The target here is CyaY, a protein from Gammaproteobacteria that takes part in iron-sulfur cluster assembly; the chain shown may be one domain of it. The binder is a nanobody of 121 residues, numbered straight along the chain rather than by an antibody scheme. Everything said below about structure or binding comes from computer models, not from experiments, and should be read as prediction.

Target sequence: MNNAEYIEIAEALYEVIEDTLDNWSEPNGVALDYENASGVLTIDCEDTNTQVIISRQQATHQIWVAAKSGGFHLVHDDKVWRCTKTDETLGELLSRTCTEQSSADVSFHHVDNVMDD
Starting binder sequence: QVQLVESGGGLVQAGGSLRLSCAASGFTVSDYDMHWYRQAPGKEREWVAAIEWDDDGTHYADSVKGRFTISRDNAKNTVYLQMNSLKPEDTAVYYCNVIARTGDGAVRAYWGQGTQVTVSA

This is the structural model for those sequences.
């Protein structure tokens, strides 16, 4: 994978993550706001006043996730982004960390299963 | 309170050198991956270099590989970017970045204010 291919795949991934967050609505006041600053995507877990942070690692073609529970590196395996330490997919990892840091179950499974487009 | 302060930017002729500094406070630089980014006029901010916390592994964007060197001085709590063989294309505001834990165990992303580098032909 060259750098141009990595950037394209990572930008597509970020669009799905952001779309998932944009569609999230919680009537009990649990909210996951976000900000994307040049590939450093900060998810604000407002209920606990904590964050889950996703960053592009262009030189290694990885995605890094920083959460309260730890730091995780993910590599694209031709289908999904997968954590090198836990073997979780990115969808599983984000679902777990955002759920742990909020008062509601949060699902990111769509980031693993982008069908078309 | 976490703070990053970049310095060392300036005007330099092509082929010249500069060393940027990122002075950190509120955390220990050897505990976290540290990054340099840059933003040229009219362009998106782009990643430049990283130094890993656990083994001092260094990584560079293709456009700067072989010319730039990231390093850190733990005694001064400072990260450096040595920029050699500078080109007009290196003209940008350079930013230091860290994702660090706060005192309550949460993570936050921090950016410095940036330092301007201008490379004249």
């Amino acid at each position: 994978m060259n750098n141009a291919e990595y950037i394209e795949i990572a930008e597509a991934l970020y669009e799905v993550i952001e779309d998932t967050l944009d569609n999230w609505s919680e009537p009990n006041g649990v909210a996951l706001d976000y900000e994307n600053a040049s590939g450093v995507l900060t998810i604000d877990c407002e209920d606990t006043n904590t964050q889950v942070i996703i960053s592009r690692q262009q030189a290694t073609h990885q995605i890094w996730v920083a959460a309260k529970s730890g730091g995780f590196h993910l590599v694209h395996d031709d289908k999904v982004w997968r954590c090198t330490k836990t073997d979780e997919t990115l969808g599983e990892l984000l679902s777990r960390t955002c759920t742990e840091q909020s008062s509601a179950d949060v699902s990111f499974h769509h980031v693993d299963n982008v069908m078309d487009d | 309170q976490v703070q990053l302060v970049e310095s060392g930017g300036g005007l330099v002729q092509a082929g010249g050198s500069l060393r940027l500094s990122c002075a950190a406070s509120g955390f220990t630089v050897s505990d976290y991956d540290m990054h340099w980014y840059r933003q040229a006029p009219g362009k998106e901010r782009e990643w430049v270099a990283a130094i890993e916390w656990d083994d001092d592994g260094t990584h560079y964007a293709d456009s700067v590989k072989g010319r730039f060197t990231i390093s850190r001085d733990n005694a001064k709590n400072t990260v450096y970017l040595q920029m050699n063989s500078l080109k007009p294309e290196d003209t940008a505001v350079y930013y230091c970045n860290v994702i660090a834990r706060t005192g309550d165990g949460a993570v936050r992303a921090y950016w410095g204010q940036g330092t301007q580098v201008t490379v004249s032909a």

In its modelled pose, the starting design lies across strands of the target and the loops beside them. From the binder's third loop (CDR3), Ile99 and Val107 sit against target Ile53, with Val107 also reaching target Ala66 and Ala67. Arg108 hydrogen-bonds to the backbone of target Asn49 and lies along Gln51, Arg101 bonds to the backbone of Ala67 and Lys68, and Ala106 meets Thr50. In the first loop (CDR1), Asp33 rests on target Trp64. The second loop (CDR2) gives His59, which touches target Ala59. Framework residues close the edge: Arg45 on Ser38, Trp47 on Gln58 and Ala59, Trp111 on Val40, and Asp62 in a hydrogen bond to Asn3. This design is the first parent sequence.

Start in CDR3, where the binder's Ile99 fills a spot against target Ile53. How would you characterise the impact of I99P on the bound state? The bound state is predicted to be plainly destabilised, so the parent sequence stays. The model gives no trustworthy placement for this candidate, so its contacts can't be read. A likely reason is that proline stiffens the loop and presents a different shape to Ile53.

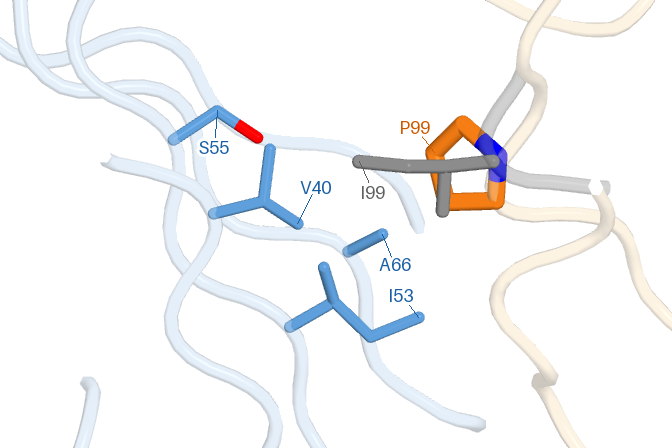
Close-up of I99P, with the old side chain in gray, the new one in orange and target residues Val40, Ile53, Ser55 and Ala66 in blue. In every panel, a dashed line is a polar contact in that particular model; some don't hold up in repeat predictions, and the text doesn't count them.

Now keep the position and choose a gentler change: Ile99, still against target Ile53, becomes another greasy residue of equal size. Might the I99L variant be expected to bind the target more poorly? Yes, much poorer binding is expected, and the parent sequence is kept. Again no reliable pose comes back. Leucine matches isoleucine in size and greasiness but branches differently, so side-chain shape probably matters here.

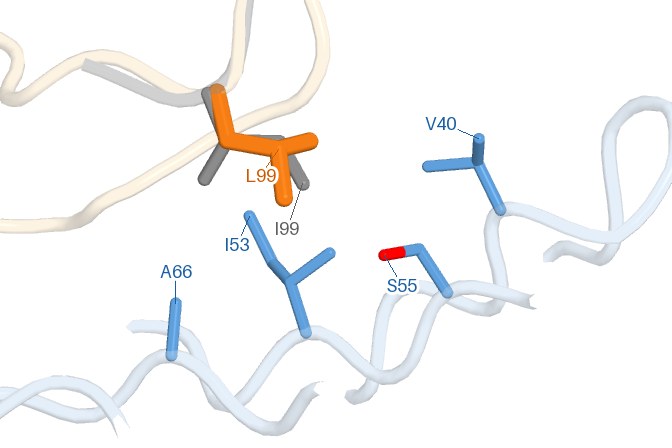
Close-up of I99L, laid onto the earlier design's pose, with target residues Val40, Ile53, Ser55 and Ala66.

Move to CDR1, where the binder's Asp33 lies against target Trp64. Is the D33T variant predicted to strengthen or weaken binding to the target? It is predicted to weaken it plainly, and the parent sequence carries on unchanged. The pose is too uncertain to show what Thr33 does. One possible reason is that threonine gives up the charge while offering the large Trp64 ring no more surface than before.

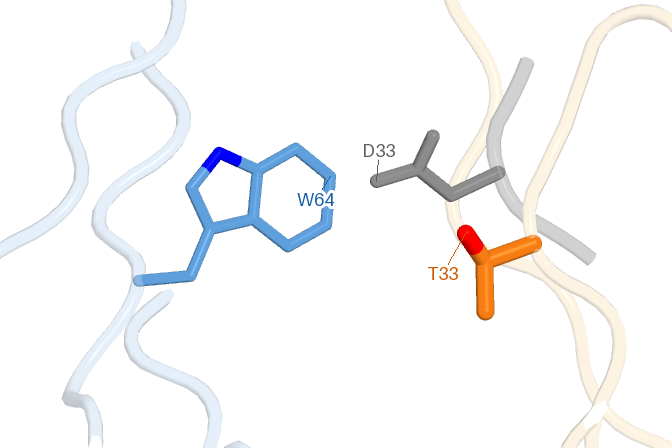
Close-up of D33T beside target residue Trp64.

The binder's Ala109, in CDR3, only grazes target Val40, Thr42, Gln51 and Ile53. What does the much larger side chain of A109L do to the bound state? It is predicted to be plainly destabilised; the candidate is set aside. The model can't settle on a pose. Alanine is small and has target residues all around it, so the extra bulk of leucine may simply lack room.

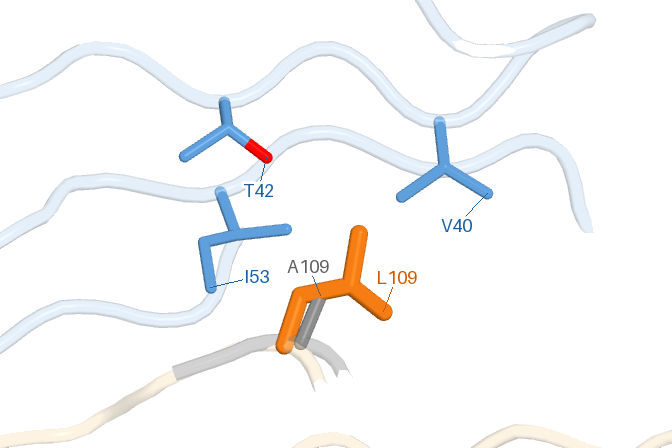
Close-up of A109L, with target residues Val40, Thr42 and Ile53.

Gly105, at the far turn of the binder's CDR3, comes just within reach of target Lys68. Might the G105P variant be expected to bind more poorly? Yes, plainly poorer binding is expected, and the parent sequence stands. No dependable pose is available to say where the loop goes. Glycine is the most flexible residue and proline the most rigid, so the loop may no longer take the shape it needs.

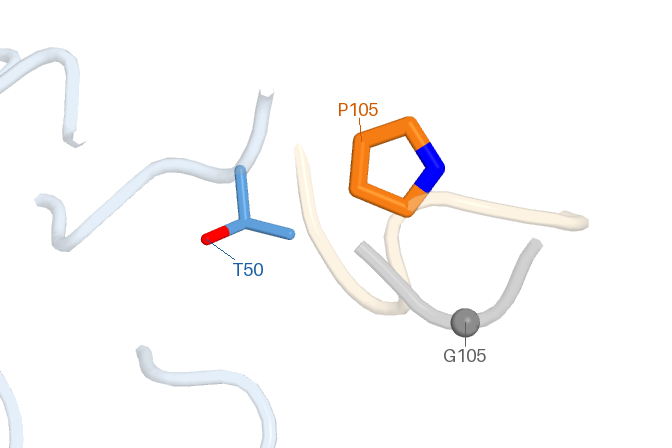
Close-up of G105P, with target residue Thr50.

Back in CDR1, the binder's Tyr32 makes no steady contact with the target. Is the Y32I variant predicted to strengthen or weaken binding? It is predicted to strengthen it by a large margin, and Y32I is carried forward into the new parent sequence. Ile32 doesn't touch the target either. What appears instead is a contact between the binder's Glu52 and target Trp64. Swapping a bulky ring for a smaller side chain may let neighbouring residues resettle, but the contacts don't fully explain so large a gain.

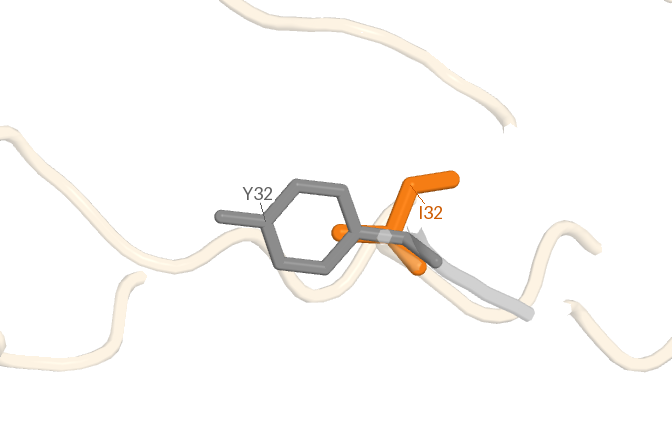
Close-up of Y32I, where no target residue is near enough to be drawn.

That brings up Glu52 itself, in CDR2, now lying against target Trp64. How does E52I affect the bound state? It is predicted to be strongly destabilised, so Glu52 remains. Ile52 leaves Trp64 and only brushes target Gln57, while the backbone of the binder's Arg45 picks up a hydrogen bond to Ser38. That new bond evidently doesn't make up the difference; losing the acidic side chain and its place on Trp64 is the likelier cause.

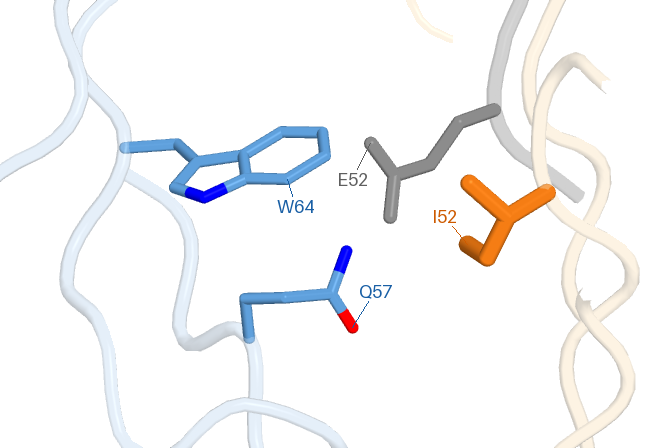
Close-up of E52I, with target residues Gln57 and Trp64.

At the base of CDR3, the binder's Asn97 lightly meets target Val40. Might the N97E variant be expected to bind more poorly? Yes, far poorer binding is expected, and the parent sequence is retained. The model offers no pose worth reading. Glutamate is longer and brings a negative charge up to a greasy valine, which is a probable mismatch.

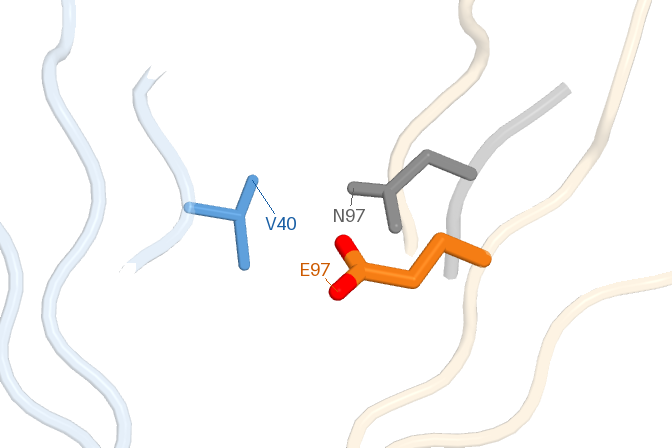
Close-up of N97E beside target residue Val40.

Return to position 33, where the binder's Asp33 still rests on target Trp64, and try a long, greasy side chain. Is the D33M variant predicted to strengthen or weaken binding? It is predicted to strengthen it plainly, and D33M joins Y32I in the parent sequence. Met33 keeps the contact with Trp64, while the binder's Trp53 now reaches target Ala66 and His59 reaches Gln57. Methionine is uncharged and has more surface to lay against an aromatic ring, which probably suits Trp64 better than aspartate does.

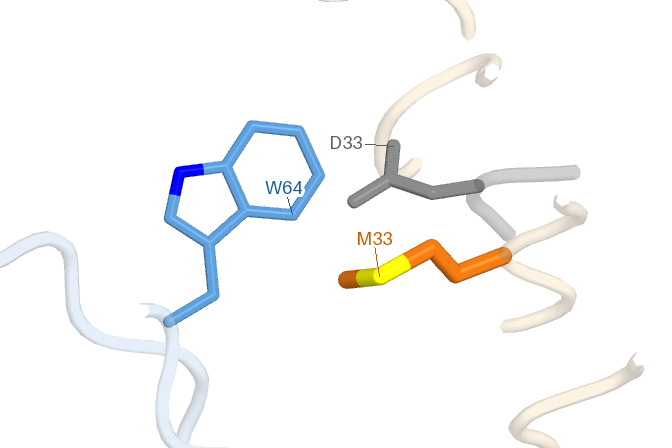
Close-up of D33M beside target residue Trp64.

In CDR3, the binder's Ala106 sits against target Thr50. How would you characterise the impact of A106N? The bound state is predicted to be essentially unaltered, and with nothing gained the parent sequence stays as it is. Asn106 touches Thr50 just as alanine did. Threonine is itself polar, so a modest polar side chain is probably tolerated beside it.

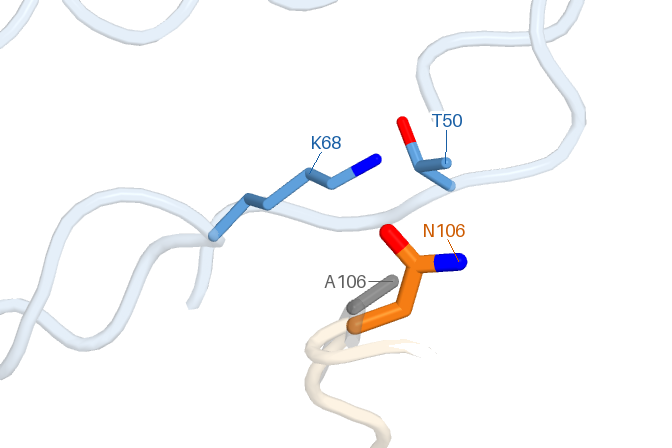
Close-up of A106N, with target residues Thr50 and Lys68.

The binder's Asp31, in CDR1, has no steady contact with the target. Might the D31V variant be expected to bind more poorly all the same? Yes, much poorer binding is expected, and Asp31 is kept. Val31 doesn't touch the target, but contacts elsewhere go: the binder's Trp53 loses Ala66 and Val107 loses Ile53. Trading a charged side chain for a greasy one may disturb how the loops settle, though that is an indirect reading.

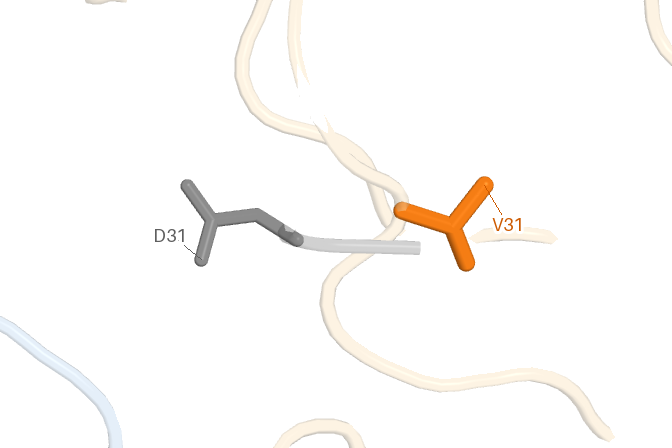
Close-up of D31V, where no target residue is near enough to be drawn.

The binder's Val107 is a busy CDR3 residue, lying against target Ile53, Ala66 and Ala67. Is the V107L variant predicted to strengthen or weaken binding? It is predicted to weaken it plainly, and the parent sequence holds. Leu107 keeps Ala66 and Ala67 but loses Ile53. Both residues are greasy, so the larger size and different shape of leucine are the likely trouble.

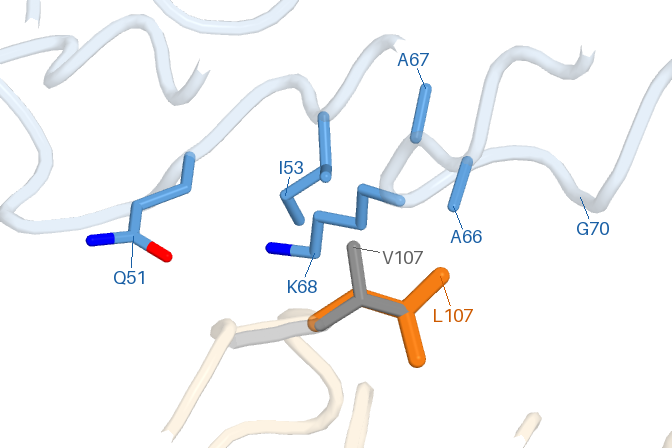
Close-up of V107L, with target residues Gln51, Ile53, Ala66, Ala67, Lys68 and Gly70.

Further out in CDR3, the side chain of the binder's Arg101 hydrogen-bonds to the backbone of target Lys68. What happens to the bound state with R101L? It is predicted to be strongly destabilised, and the arginine stays. Leu101 makes no steady contact with the target. Leucine's side chain can't form hydrogen bonds, so the lost bond is a reasonable explanation.

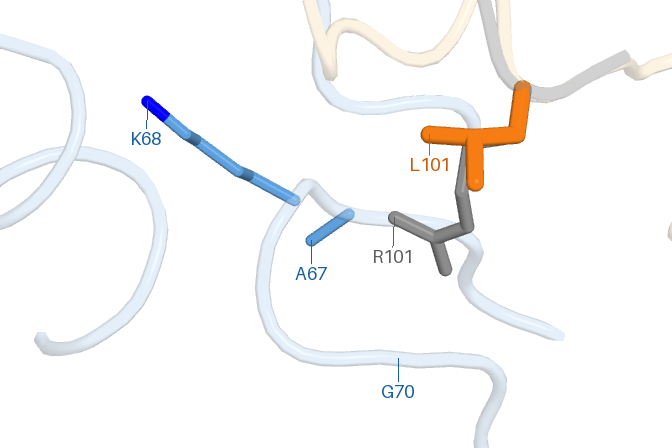
Close-up of R101L, with target residues Ala67, Lys68 and Gly70.

The binder's Met34, in CDR1, has no steady contact with the target. Might the M34V variant be expected to bind more poorly? No; it is expected to bind plainly better, and M34V enters the parent sequence beside Y32I and D33M. Val34 still makes no target contact. Nearby, the binder's His35 gains a hydrogen bond to target Ser55, yet three contacts fade: Asp62 with Asn3, Arg101 with the Lys68 backbone, and Ala106 with Thr50. The smaller valine may let His35 shift, but the mixed tally doesn't prove it.

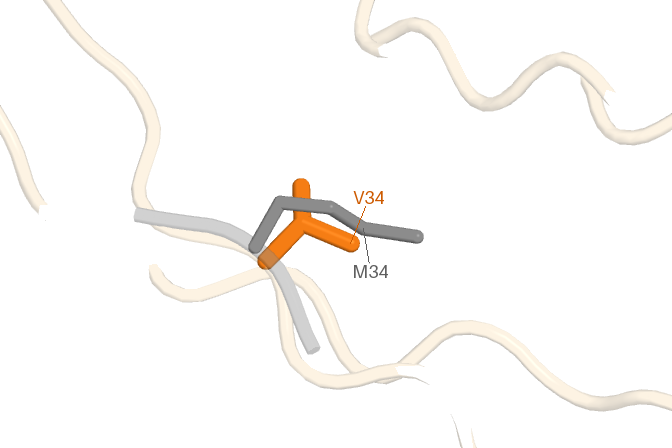
Close-up of M34V, where no target residue is near enough to be drawn.

Asp31 of the binder, still clear of the target, now meets a different greasy replacement. Is the D31I variant predicted to strengthen or weaken binding? It is predicted to weaken it plainly, and the parent sequence keeps its aspartate. Ile31 stays clear of the target too. His59 touches Ala59, Arg101 recovers its bond to the Lys68 backbone and Ala106 recovers Thr50, but His35 loses Ser55 and Trp53 loses Ala66. As with valine, removing the charge is the likely common thread.

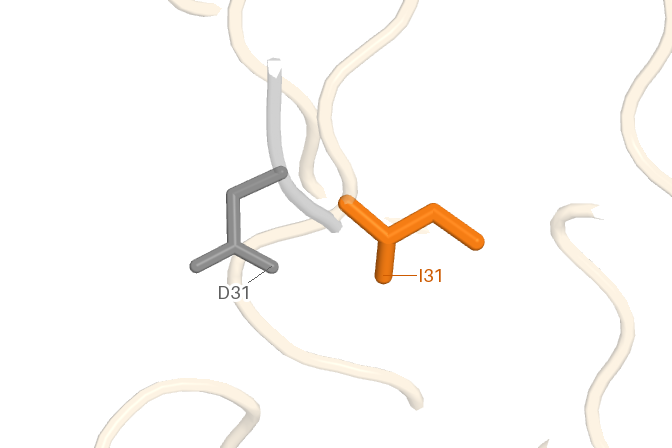
Close-up of D31I, where no target residue is near enough to be drawn.

Asn97 of the binder now sits firmly against target Val40. How does the smaller N97T change the bound state? It is predicted to be plainly destabilised, so asparagine remains. Thr97 loses Val40, even as the binder's Arg101 gains hydrogen bonds to the backbone of Ala67 and Lys68. Threonine is probably a little too short to keep the contact that asparagine makes.

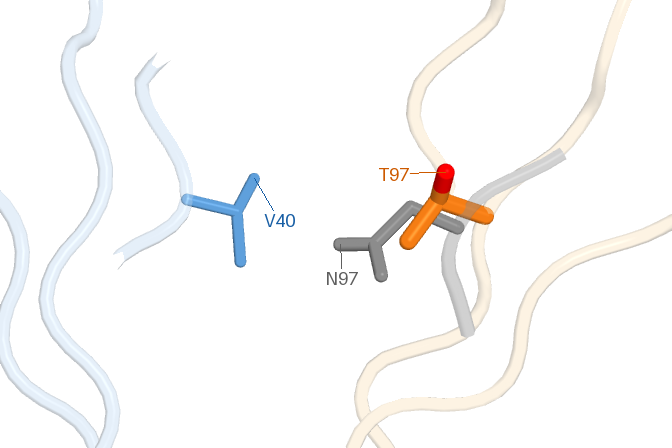
Close-up of N97T beside target residue Val40.

Ile99 of the binder, against target Ile53 as before, is next exchanged for something small and polar. Might the I99S variant be expected to bind more poorly? Yes, plainly poorer binding is expected, and the parent sequence is unchanged. Ser99 only skims Ile53, and the binder's Val107 lets go of Ala66, though Arg101 regains the Lys68 backbone. A small polar side chain most likely covers greasy Ile53 poorly.

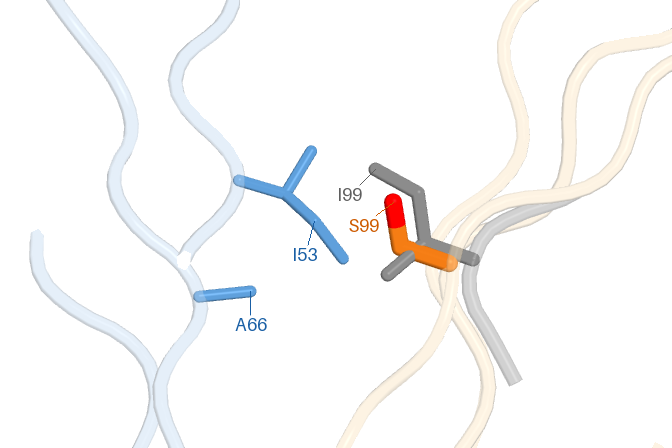
Close-up of I99S, with target residues Ile53 and Ala66.

Last comes the binder's Arg108, in CDR3, which hydrogen-bonds to both the backbone and the side chain of target Asn49 and lies along Gln51. Is the R108K variant predicted to strengthen or weaken binding? It is predicted to weaken it plainly, and arginine stays. Lys108 keeps Gln51 but loses both bonds to Asn49, while Arg101 regains the Lys68 backbone. Lysine has the same charge but fewer groups for hydrogen bonding, which fits the loss.

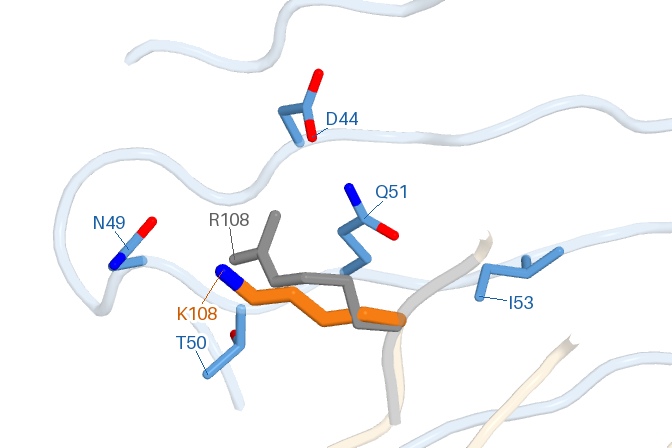
Close-up of R108K, with target residues Asp44, Asn49, Thr50, Gln51 and Ile53.

The best design overall is therefore the starting sequence with Y32I/D33M/M34V, predicted to bind far better than the start.

Final binder sequence: QVQLVESGGGLVQAGGSLRLSCAASGFTVSDIMVHWYRQAPGKEREWVAAIEWDDDGTHYADSVKGRFTISRDNAKNTVYLQMNSLKPEDTAVYYCNVIARTGDGAVRAYWGQGTQVTVSA

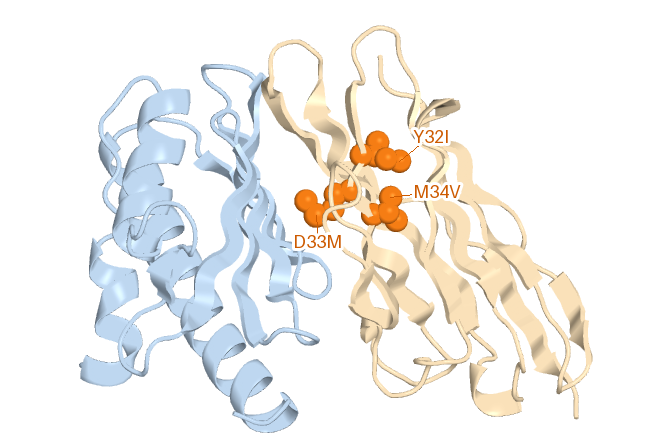
The whole final complex, with the target in pale blue, the binder in pale orange and the side chains that differ from the start as orange spheres.

What does this target want from a binder? The predictions favor greasy side chains of the right shape over its exposed greasy patch. Ile99 on target Ile53 outdoes proline, leucine and serine, and Val107 on Ile53, Ala66 and Ala67 outdoes leucine. Around target Trp64, they favor Met33 over aspartate or threonine, with Glu52 alongside; in the final model Glu52 also hydrogen-bonds to target His73.

Polar partners matter at the edges. Arg108 is favored for Asn49 and Gln51, and even lysine falls short. Asn97 suits Val40 better than glutamate or threonine. Arg101 is worth keeping, since leucine does badly there, but its bond to the Lys68 backbone is no guarantee: it is absent from the final model's steady contacts and returns in several weaker candidates.

Residues that never touch the target count too. Ile32 and Val34 are favored over the original tyrosine and methionine, and Asp31 over valine or isoleucine, for reasons the contacts only partly show. Avoid bulk at Ala109 and proline at Gly105. Position 106 looks more forgiving, with alanine and asparagine predicted to perform alike.